A binder for this site on a ParA family protein from Tardiphaga faces a mixed surface: a helix bearing hydrophobic and polar side chains, beside loops rich in small, hydroxyl-bearing and charged residues. The chemical problem is to cover the nonpolar patches while supplying partners for polar groups that lose their water. All structures and effects on binding here are computed, not measured.

Target sequence: MSTFILVGSKGGAGRSASGVVLATGLAAIGLRPLHLQLTLSGIRPVIALAEDVPFSTTWLPEETATPDAIRRAIEAHPECRTVVIDMTRRTVWDLALNDPRAAVLLPMRRAAHEIETAVQDYRDYFVHRTQVGASHHSRPRSICLLPITWPEELSAGDIASKIARFDPAGSKSTAPSLLMPGIPELSRDDLDDLINGSKFCCSRIINDAAINIARAATQLIR

Starting minibinder: MSEEEIEELKEEAEDMKFDLLMVMIVALEKAGEPEDAKELAELFDDDPEKFVDVLQELYKRVKPDMGEPTQKLFNEFMEVEKKLQ

Structure prediction before any mutation:
């Protein structure tokens, strides 16, 4: 089962939307995703109330979201072929260690503190792999930065140049990998349709972007 | 060693080398030596023989801050490099 783990320390409508957009695209290309959302205790997951969602949904309280609890939640959905795990702590990225069908995605807006955090998470992933004895699987395709709400006209090279200001040790081989295309700029109405409303709605433009992102993500794990 | 065994060992060495580089970057930046981290990263791309020499030198500076799994990885990498000479 192909697994995409979105890791980020900060909540926000744009980051929550990235998991929903990816799941939408995976559904559109026939890969039957499970969208697994981690939530704070006492807060209902946003997508759990939405109607007409084109993918399976479930959620776990963040406090109880161990790797084993996540595997059990996934196993409860045997009809699904892919999984998108949203709003996760770093410890959940252990699911991607030594699993060629799993990838970590680090959502990153075009803001200095988000770029700094994403680059640090990228570096710390490899430190963690070494510490738990998974060091022989160092290929960068198991973790990528995911640009969200960056201008569409920017190429991967343009985005990499902007990131380089926050990654002084970056070189050709060590610069963080990017998942391209990223999540497009979402209007307030797009966000309300995707994650804040009681009924799921996805415009044609967003659906087309979701398909492209889903195709790019599935190439990470091939 | 056969040609296939040599290629497998080279692949294994490259994987170890990349993981060591990423750990060293973090360690050198924490030690206040970001310029050394950048040099090591550029040598990884540009000069593999010099990379190993500079890695050994820089590793001595940060070794006290490394955990046992990282020290084991370094030692394993150096043993593989000896076999490939």
């Amino acid at each position: 089962m192909s697994t995409f783990i979105l890791v980020g320390s900060k909540g926000g409508a744009g980051r929550s939307a990235s998991g929903v957009v990816l799941a939408t695209g995976l559904a559109a290309i026939g890969l039957r995703p499970l969208h697994l959302q981690l939530t704070l205790s006492g807060i209902r997951p946003v997508i759990a109330l939405a109607e007409d969602v084109p993918f399976s949904t479930t959620w776990l309280p963040e406090e109880t979201a161990t790797p084993d609890a996540i595997r059990r939640a996934i196993e409860a959905h045997p009809e699904c072929r892919t999984v998108v795990i949203d709003m996760t702590r770093r410890t959940v990225w252990d699911l991607a260690l030594n699993d060629p069908r799993a990838a970590v995605l680090l959502p990153m807006r075009r803001a200095a503190h988000e770029i700094e955090t994403a680059v640090q998470d990228y570096r710390d992933y490899f430190v963690h792999r070494t510490q738990v004895g998974a060091s022989h699987h160092s290929r960068p395709r198991s973790i990528c930065l995911l640009p969200i709400t960056w201008p569409e006209e920017l190429s991967a090279g343009d985005i990499a140049s902007k990131i380089a200001r926050f990654d002084p040790a970056g070189s050709k081989s060590t610069a963080p990998s990017l998942l391209m295309p990223g999540i497009p700029e979402l209007s307030r109405d797009d966000l309300d349709d995707l994650i804040n409303g009681s009924k799921f709605c996805c415009s044609r433009i967003i659906n087309d972007a979701a398909i492209n992102i889903a195709r790019a993500a599935t190439q990470l794990i091939r | 060693m056969s040609e296939e065994e040599i290629e497998e060992l080279k692949e294994e060495a490259e994987d170890m080398k990349f993981d060591l580089l990423m750990v060293m970057i973090v360690a050198l930046e924490k030690a206040g030596e970001p310029e050394d981290a950048k040099e090591l990263a550029e040598l990884f791309d540009d000069d593999p023989e010099k990379f190993v020499d500079v890695l050994q030198e820089l590793y001595k500076r940060v070794k006290p801050d490394m955990g046992e799994p990282t020290q084991k990885l370094f030692n394993e990498f150096m043993e593989v490099e000896k076999k490939l000479q």

The binder has 85 residues, so every higher residue number belongs to the target. Initially, its first helix lays Phe18, Met22, Val23 and Val26 against the target helix, while Leu21 and Ile25 meet the loop around Thr174. Ala41, Phe44 and Asp45 of the second helix also meet that loop, and Pro69 and Thr70 of the fourth reach Gln131 and Thr130. Each candidate is made from the running best and compared with it.

## Candidate 1

Phe18Met/Glu42Arg replaces a ring resting on target Phe126 and a glutamate with no steady target contact. In predicted binding, the variant is impaired. Met18 meets Thr174 instead, Arg42 finds no partner, and Val26 loses Arg123. Giving up the aromatic pairing may be the cost, although the charge reversal could contribute.

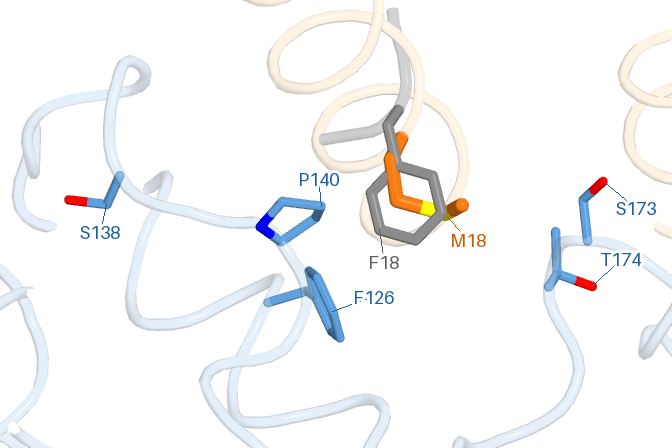
Phe18Met near target Phe126 and Thr174, with the old side chain gray, the new one orange and target residues blue. Only one of the repeated predictions is pictured each time, with dashes for its possible hydrogen bonds; the description keeps to bonds found in a majority of the models.

## Candidate 2

Glu11Lys/Glu14Leu/Phe44Val changes two noncontacting glutamates in the first helix and a ring lying against Ser173. With these edits, the binder is expected to grip more loosely than the running best. Val44 only grazes Ser171 and Ser173, though Ile25 gains Arg123. Valine may be too short to cover the loop, but its effect is not isolated.

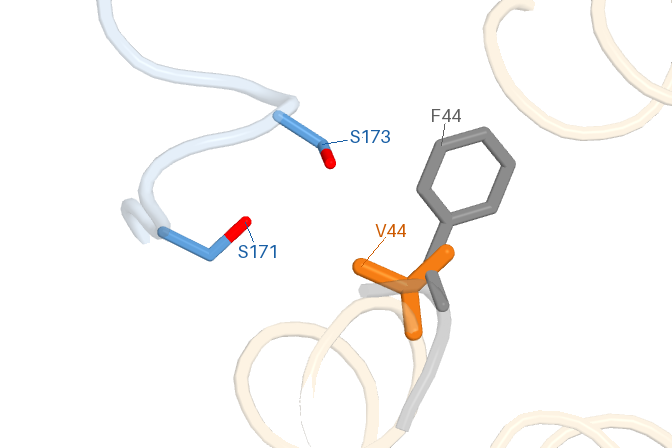
Phe44Val beside target Ser171 and Ser173.

## Candidate 3

Asp15His/Asp19Tyr/Asp45Trp replaces three aspartates. Asp15 and Asp19 merely brush the target, whereas Asp45 hydrogen-bonds to Ser171, Ser173 and the backbone of Lys172 and Ser173. Modeling suggests a large loss of affinity. The binder cannot be placed reliably, plausibly because an indole cannot accept hydrogen bonds as a carboxylate does.

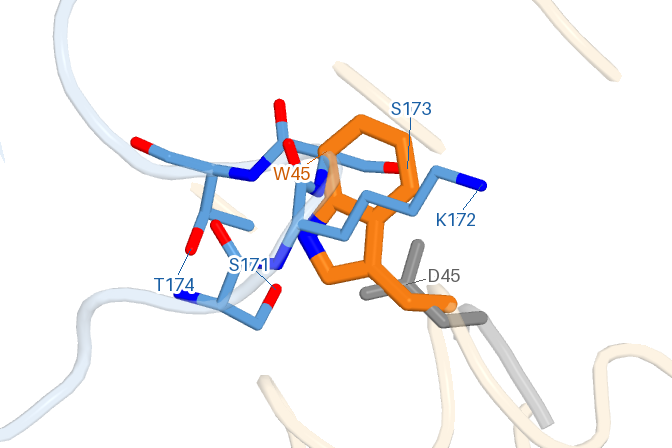
Asp45Trp laid onto the earlier pose, beside target Ser171 to Thr174.

## Candidate 4

In Glu12Gln/Ile25Asp/Val26Ile, the original Glu12 skims His136, Ile25 sits against Ala169 and Thr174, and Val26 meets Arg123 and Val127. Computed binding is severely impaired, and no dependable arrangement emerges. The likeliest cause is Asp25, which puts a charge where hydrocarbon covers the loop; the other edits are more conservative.

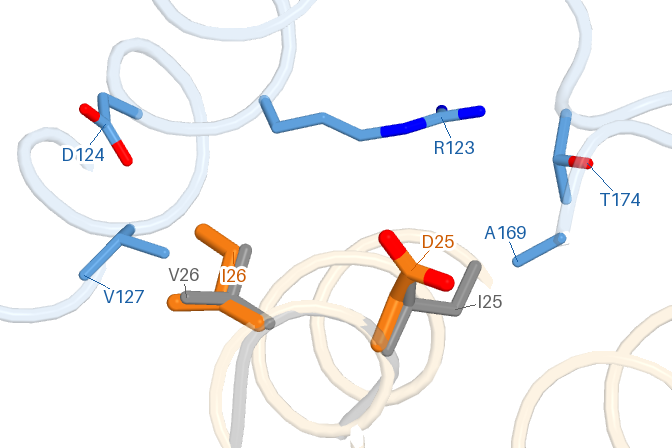
Ile25Asp/Val26Ile laid onto the earlier pose, near target Arg123, Val127, Ala169 and Thr174.

## Candidate 5

Asp19Leu/Asp45Leu alters a light contact with Phe126, Thr130 and His136, together with the carboxylate bonded to the serine loop. The predicted grip is far looser than that of the running best, and the binder's placement is uncertain. Leucine resembles aspartate in shape but has no polar atoms in its side chain, suggesting that shape alone is insufficient at position 45.

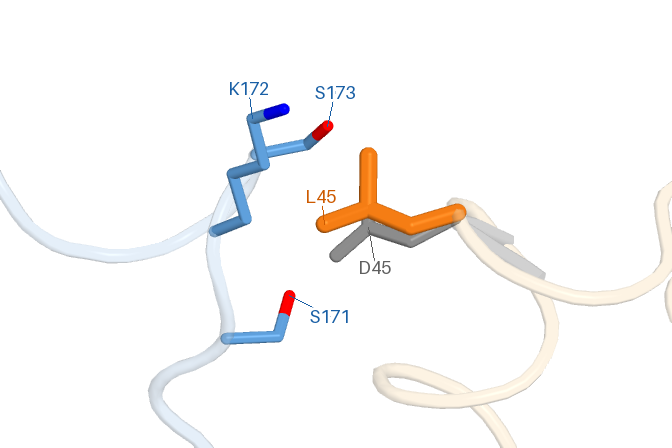
Asp45Leu superimposed on the earlier pose, with target Ser171, Lys172 and Ser173.

## Candidate 6

Glu11Tyr/Phe18Tyr changes a residue outside the interface and adds a hydroxyl to the ring touching Phe126. Modeling suggests that the binder loses affinity. Tyr18 keeps Phe126 and adds Arg141, while Tyr11 makes no lasting contact. These contacts do not explain the loss.

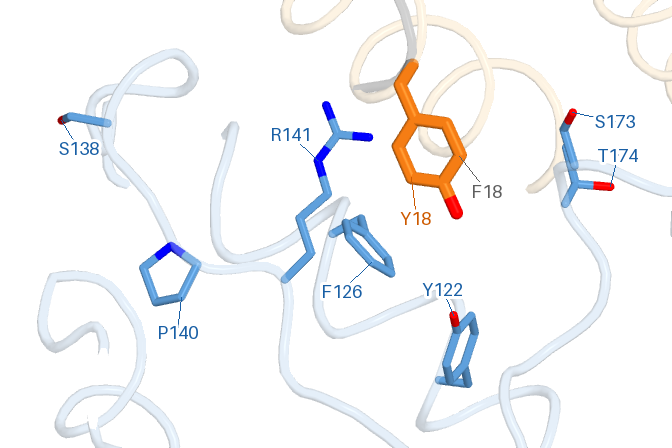
Phe18Tyr among target residues including Phe126 and Arg141.

## Candidate 7

Asp19Gln/Ile25Trp/Asp45Phe replaces the lightly engaged Asp19, the isoleucine against Ala169 and Thr174, and the aspartate holding the serine loop. Predicted binding is greatly impaired, with no trustworthy picture of the complex. Tryptophan may crowd the loop, and phenylalanine cannot reproduce the hydrogen bonds; either might suffice.

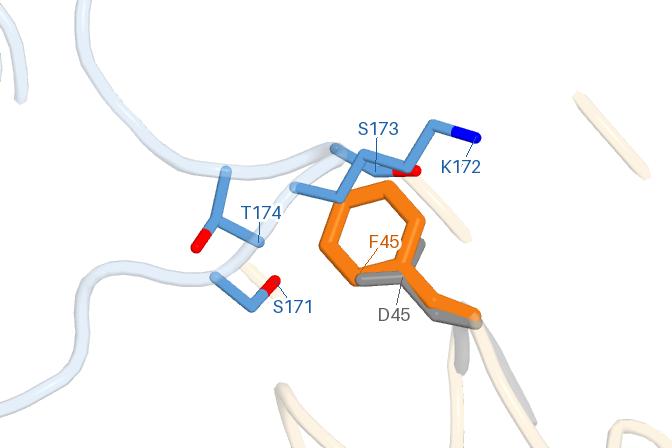
Asp45Phe overlaid on the earlier pose, beside target Ser171 to Thr174.

## Candidate 8

Gly67Glu/Leu73Tyr changes a noncontacting loop glycine and a fourth-helix leucine that just reaches Thr130. Once these edits are made, the binder is expected to grip more tightly, and this becomes the running best. Tyr73 settles against Thr130 and Glu67 brushes Gln131. Thr70 also gains a hydrogen bond to Thr130, and Asp19 meets Arg129. The larger ring may seat the fourth helix better, though neither edit is tested alone.

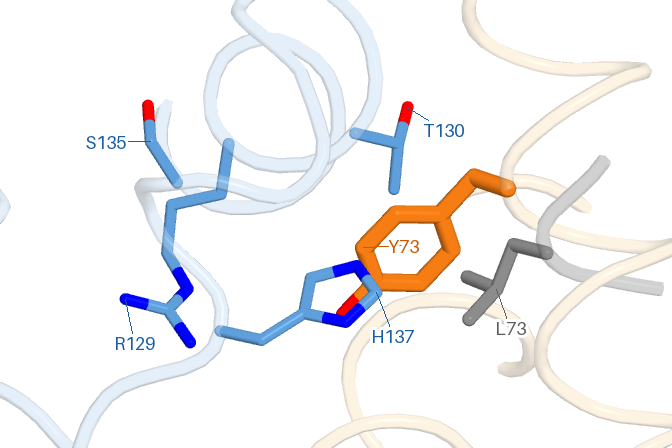
Leu73Tyr near target Arg129, Thr130, Ser135 and His137.

## Candidate 9

Ile25Gly/Glu42Asp/Glu67Phe removes a side chain touching Arg123, Ala169 and Thr174, and replaces glutamates that graze Ser171 and Gln131. Modeling suggests a steep fall in affinity. The binder shifts, Gly25 scarcely reaches the target, and Asp42 and Phe67 have no steady partners. Ala41 and Phe44 lose loop contacts, and gains elsewhere, including an Asp15 salt bridge to Arg141, apparently cannot compensate. Glycine probably leaves a cavity and may weaken the helix.

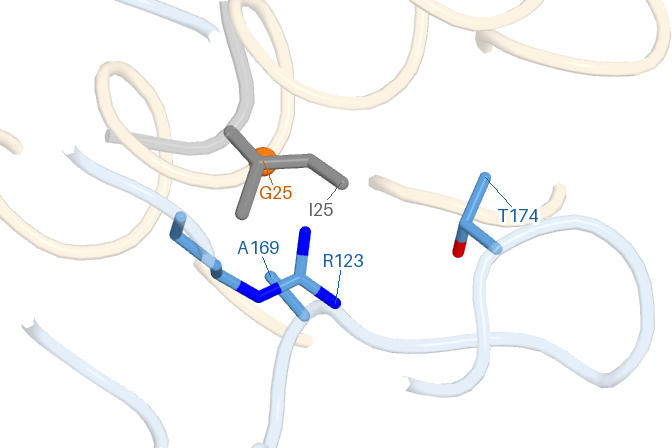
Ile25Gly with target Arg123, Ala169 and Thr174.

## Candidate 10

Lys38Leu/Asp45Trp/Pro69Ile affects a lysine skimming Pro168 and Ala169, the loop-binding aspartate, and a proline against Gln131. Computed binding is much impaired, and the binder's position is unresolved. Loss of the Asp45 hydrogen bonds is again a plausible cause, now with Asp19 left intact.

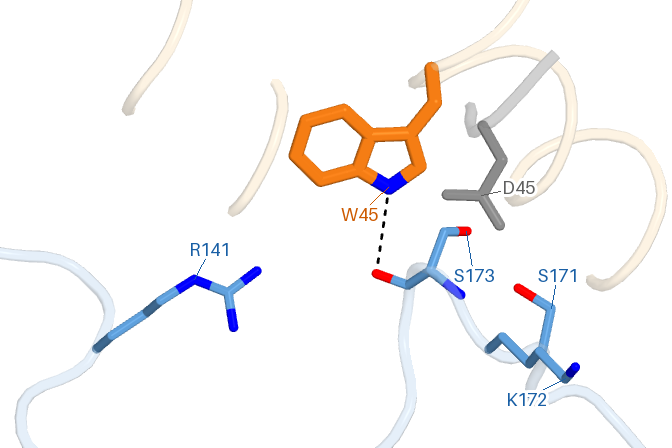
Asp45Trp near target Arg141, Ser171, Lys172 and Ser173.

## Candidate 11

Phe18His/Met22Asn makes two first-helix positions more polar. Both old residues touch Phe126, and Met22 also meets Arg123 and Thr174. The binder is predicted to hold the target more tightly, so both edits are carried forward. His18 and Asn22 retain Phe126, and Asn22 hydrogen-bonds to Arg123, while Phe44 gains the Thr174 contact that Ile25 loses. The pair may help by giving the arginine a polar partner while keeping a flat ring beside Phe126.

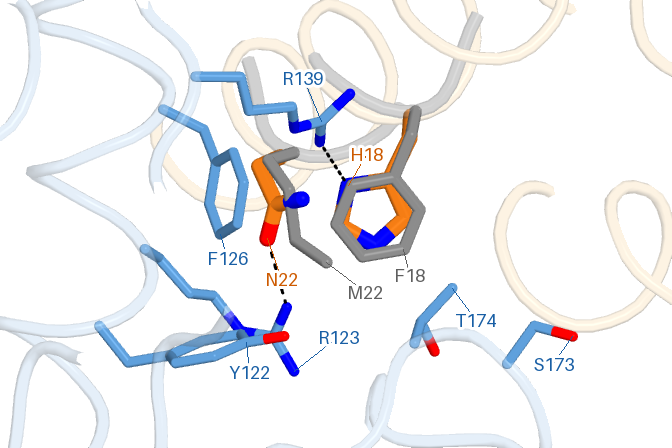
Phe18His/Met22Asn with target Arg123, Phe126 and Thr174.

## Candidate 12

Thr70Ser/Val80Ile trims a threonine that both touches and hydrogen-bonds to Thr130, and enlarges a noncontacting valine in the same helix. Modeling suggests reduced affinity. Ser70 keeps the hydrogen bond but not the packing, and Asp46 gains a salt bridge to Lys172. Either the missing methyl group or the added bulk at position 80 could be responsible.

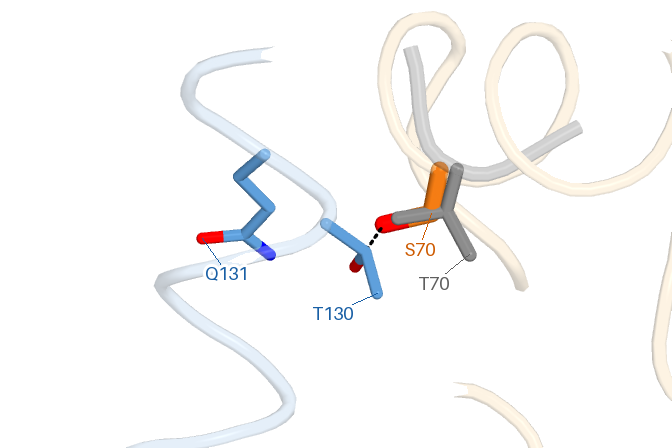
Thr70Ser beside target Thr130 and Gln131.

## Candidate 13

Asp15Glu/Leu21Met/Lys38Asp changes a residue now salt-bridged to Arg139 and residues resting on Thr174 and Pro168, respectively. Predicted binding is essentially unchanged, and the running best stays. Glu15 loses the bridge, Met21 keeps Thr174, and Asp38 adds a hydrogen bond to the Ala169 backbone. Among other changes, Asp46 pairs with Lys172 and Asp45 loses its bond to Ser171. Gains and losses may cancel.

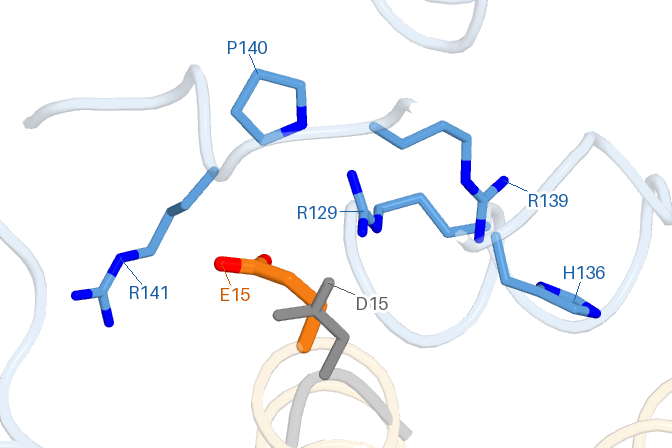
Asp15Glu near target Arg129, Arg139 and Pro140.

## Candidate 14

Phe44Met/Asp45Arg replaces a ring against Thr174 and the carboxylate bonded to the serine loop. The expected grip is much looser than that of the running best. Met44 has no stable contact, Arg45 lies against Ser173 without the former hydrogen bonds, and Leu21 loses Thr174. Arginine donates hydrogen bonds, which probably suits this loop poorly because it seems to need an acceptor.

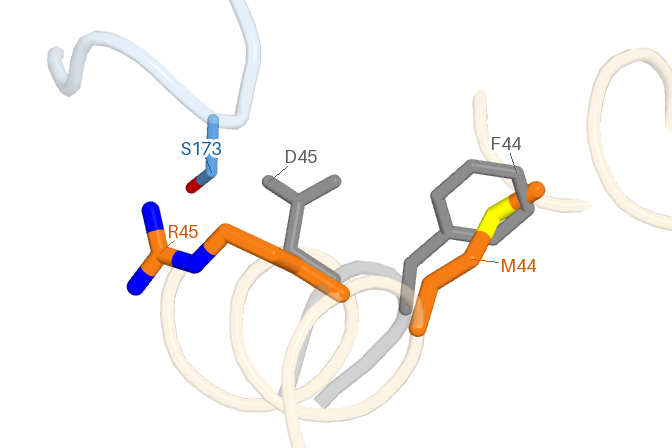
Phe44Met/Asp45Arg beside target Ser173, with the old binder laid onto the new pose.

## Candidate 15

Lys17Ala/Ala27Ile/Thr70Ser changes two noncontacting first-helix residues and again trims the threonine against Thr130. Modeling suggests a gain in affinity, making this the running best. Ser70 keeps its hydrogen bond, while Ala17 and Ile27 form no steady target contacts, so the interface offers no clear explanation. Because Thr70Ser also appears in a losing candidate, its companions probably make the difference, perhaps through alanine's helix preference or better packing within the binder.

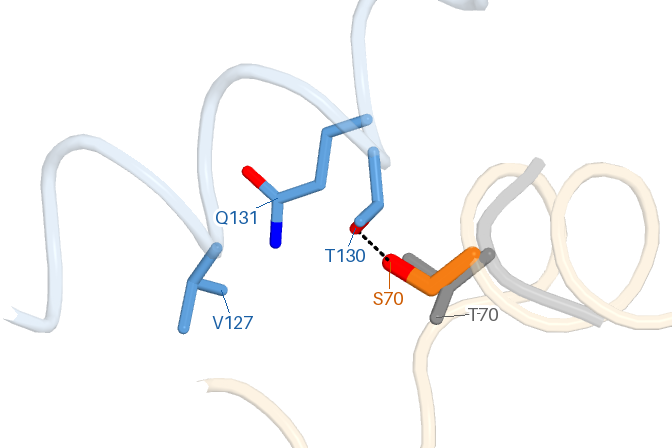
Thr70Ser with target Val127, Thr130 and Gln131.

## Candidate 16

In Asp15Ala/Pro69Thr/Tyr73Phe, the old aspartate touches Pro140, the proline Gln131, and the tyrosine Thr130, Gly133 and Ala134. Computed binding is strongly impaired. Ala15 loses contact, Asp19 leaves Arg129, and Phe73 trades Gly133 and Ala134 for His136, although Thr69 adds a hydrogen bond to the Gln131 backbone. The lost carboxylate and hydroxyl may help position this edge, but the three effects cannot be separated.

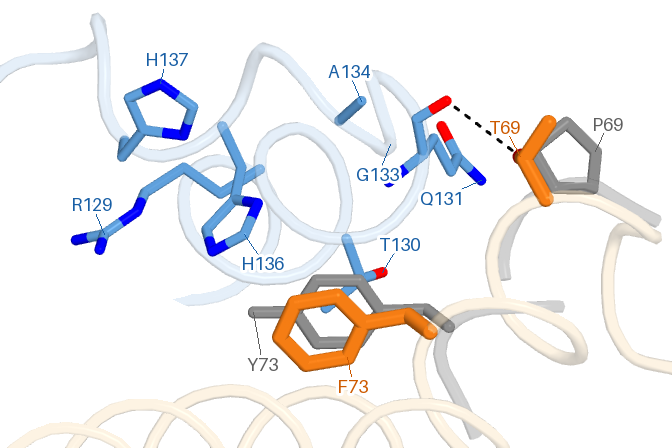
Pro69Thr/Tyr73Phe near target Thr130, Gln131, Gly133, Ala134 and His136.

## Candidate 17

Val23Ile/Asp45Asn enlarges a valine against Val127 and Thr130 and turns the loop-binding carboxylate into an amide. The binder is predicted to grip far more loosely, and no reliable placement is found. Asparagine preserves size but loses the charge and swaps an acceptor for a donor, suggesting that the carboxylate itself matters. Crowding by Ile23 is also possible.

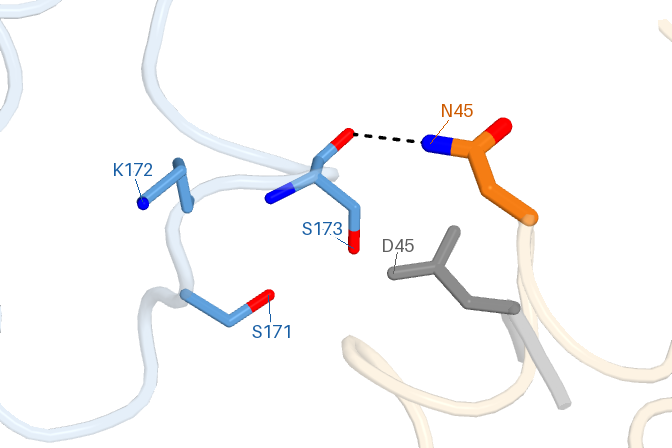
Asp45Asn beside target Ser171, Lys172 and Ser173.

## Candidate 18

Asp15Leu/Ala41His replaces the aspartate against Pro140 and an alanine that touches Thr174 while its backbone hydrogen-bonds to Ser171. Modeling suggests a major loss of affinity, leaving the bound geometry uncertain. Histidine may be too bulky for this close approach, though the edit at position 15 may also contribute.

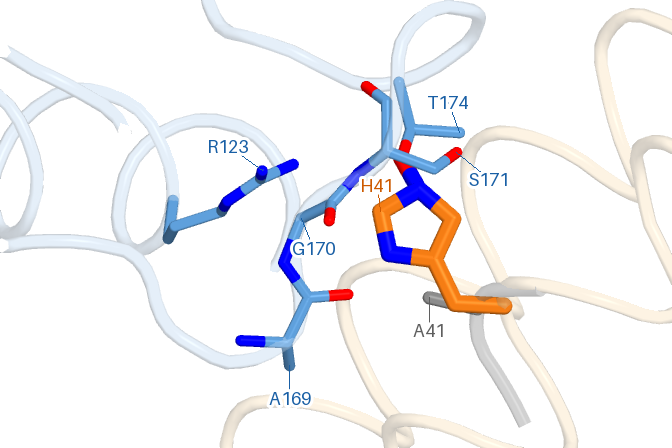
Ala41His near target Ala169, Gly170, Ser171 and Thr174.

## The resulting design

Candidate 15 is the best overall, with predicted binding far better than at the start and a confidently modeled interface. It carries Lys17Ala/Phe18His/Met22Asn/Ala27Ile/Gly67Glu/Thr70Ser/Leu73Tyr.

Final sequence: MSEEEIEELKEEAEDMAHDLLNVMIVILEKAGEPEDAKELAELFDDDPEKFVDVLQELYKRVKPDMEEPSQKYFNEFMEVEKKLQ

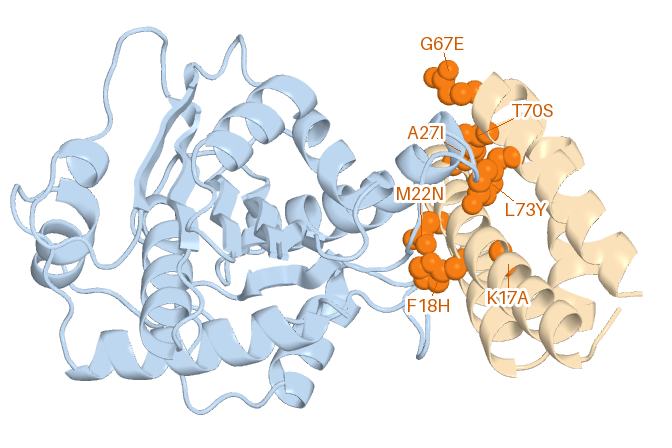
The final complex, with the target pale blue, the binder pale orange and side chains that differ from the start as orange spheres.

Although edits always come in groups, the predictions most consistently favor aspartate at binder position 45, accepting hydrogen bonds from the target's Ser171 to Ser173 loop. Every candidate replacing it, whether with an aromatic, aliphatic, basic or amide side chain, fares far worse. Nearby, they favor a small Ala41, an aromatic Phe44 and a medium-sized hydrophobic Ile25, and argue against bulk at 41 or aspartate, glycine or tryptophan at 25.

Along the target helix, the predictions favor His18 and Asn22 together against Phe126 and Arg123, with valines 23 and 26 covering Val127. At its end they favor a hydroxyl at position 70 and Tyr73 against Thr130, while Asp19 pairs with Arg129 and an acidic residue remains at 15. The favored binder thus keeps compact nonpolar contacts among well-matched polar groups, and avoids trading its hydrogen bonds to the loop for hydrophobic bulk.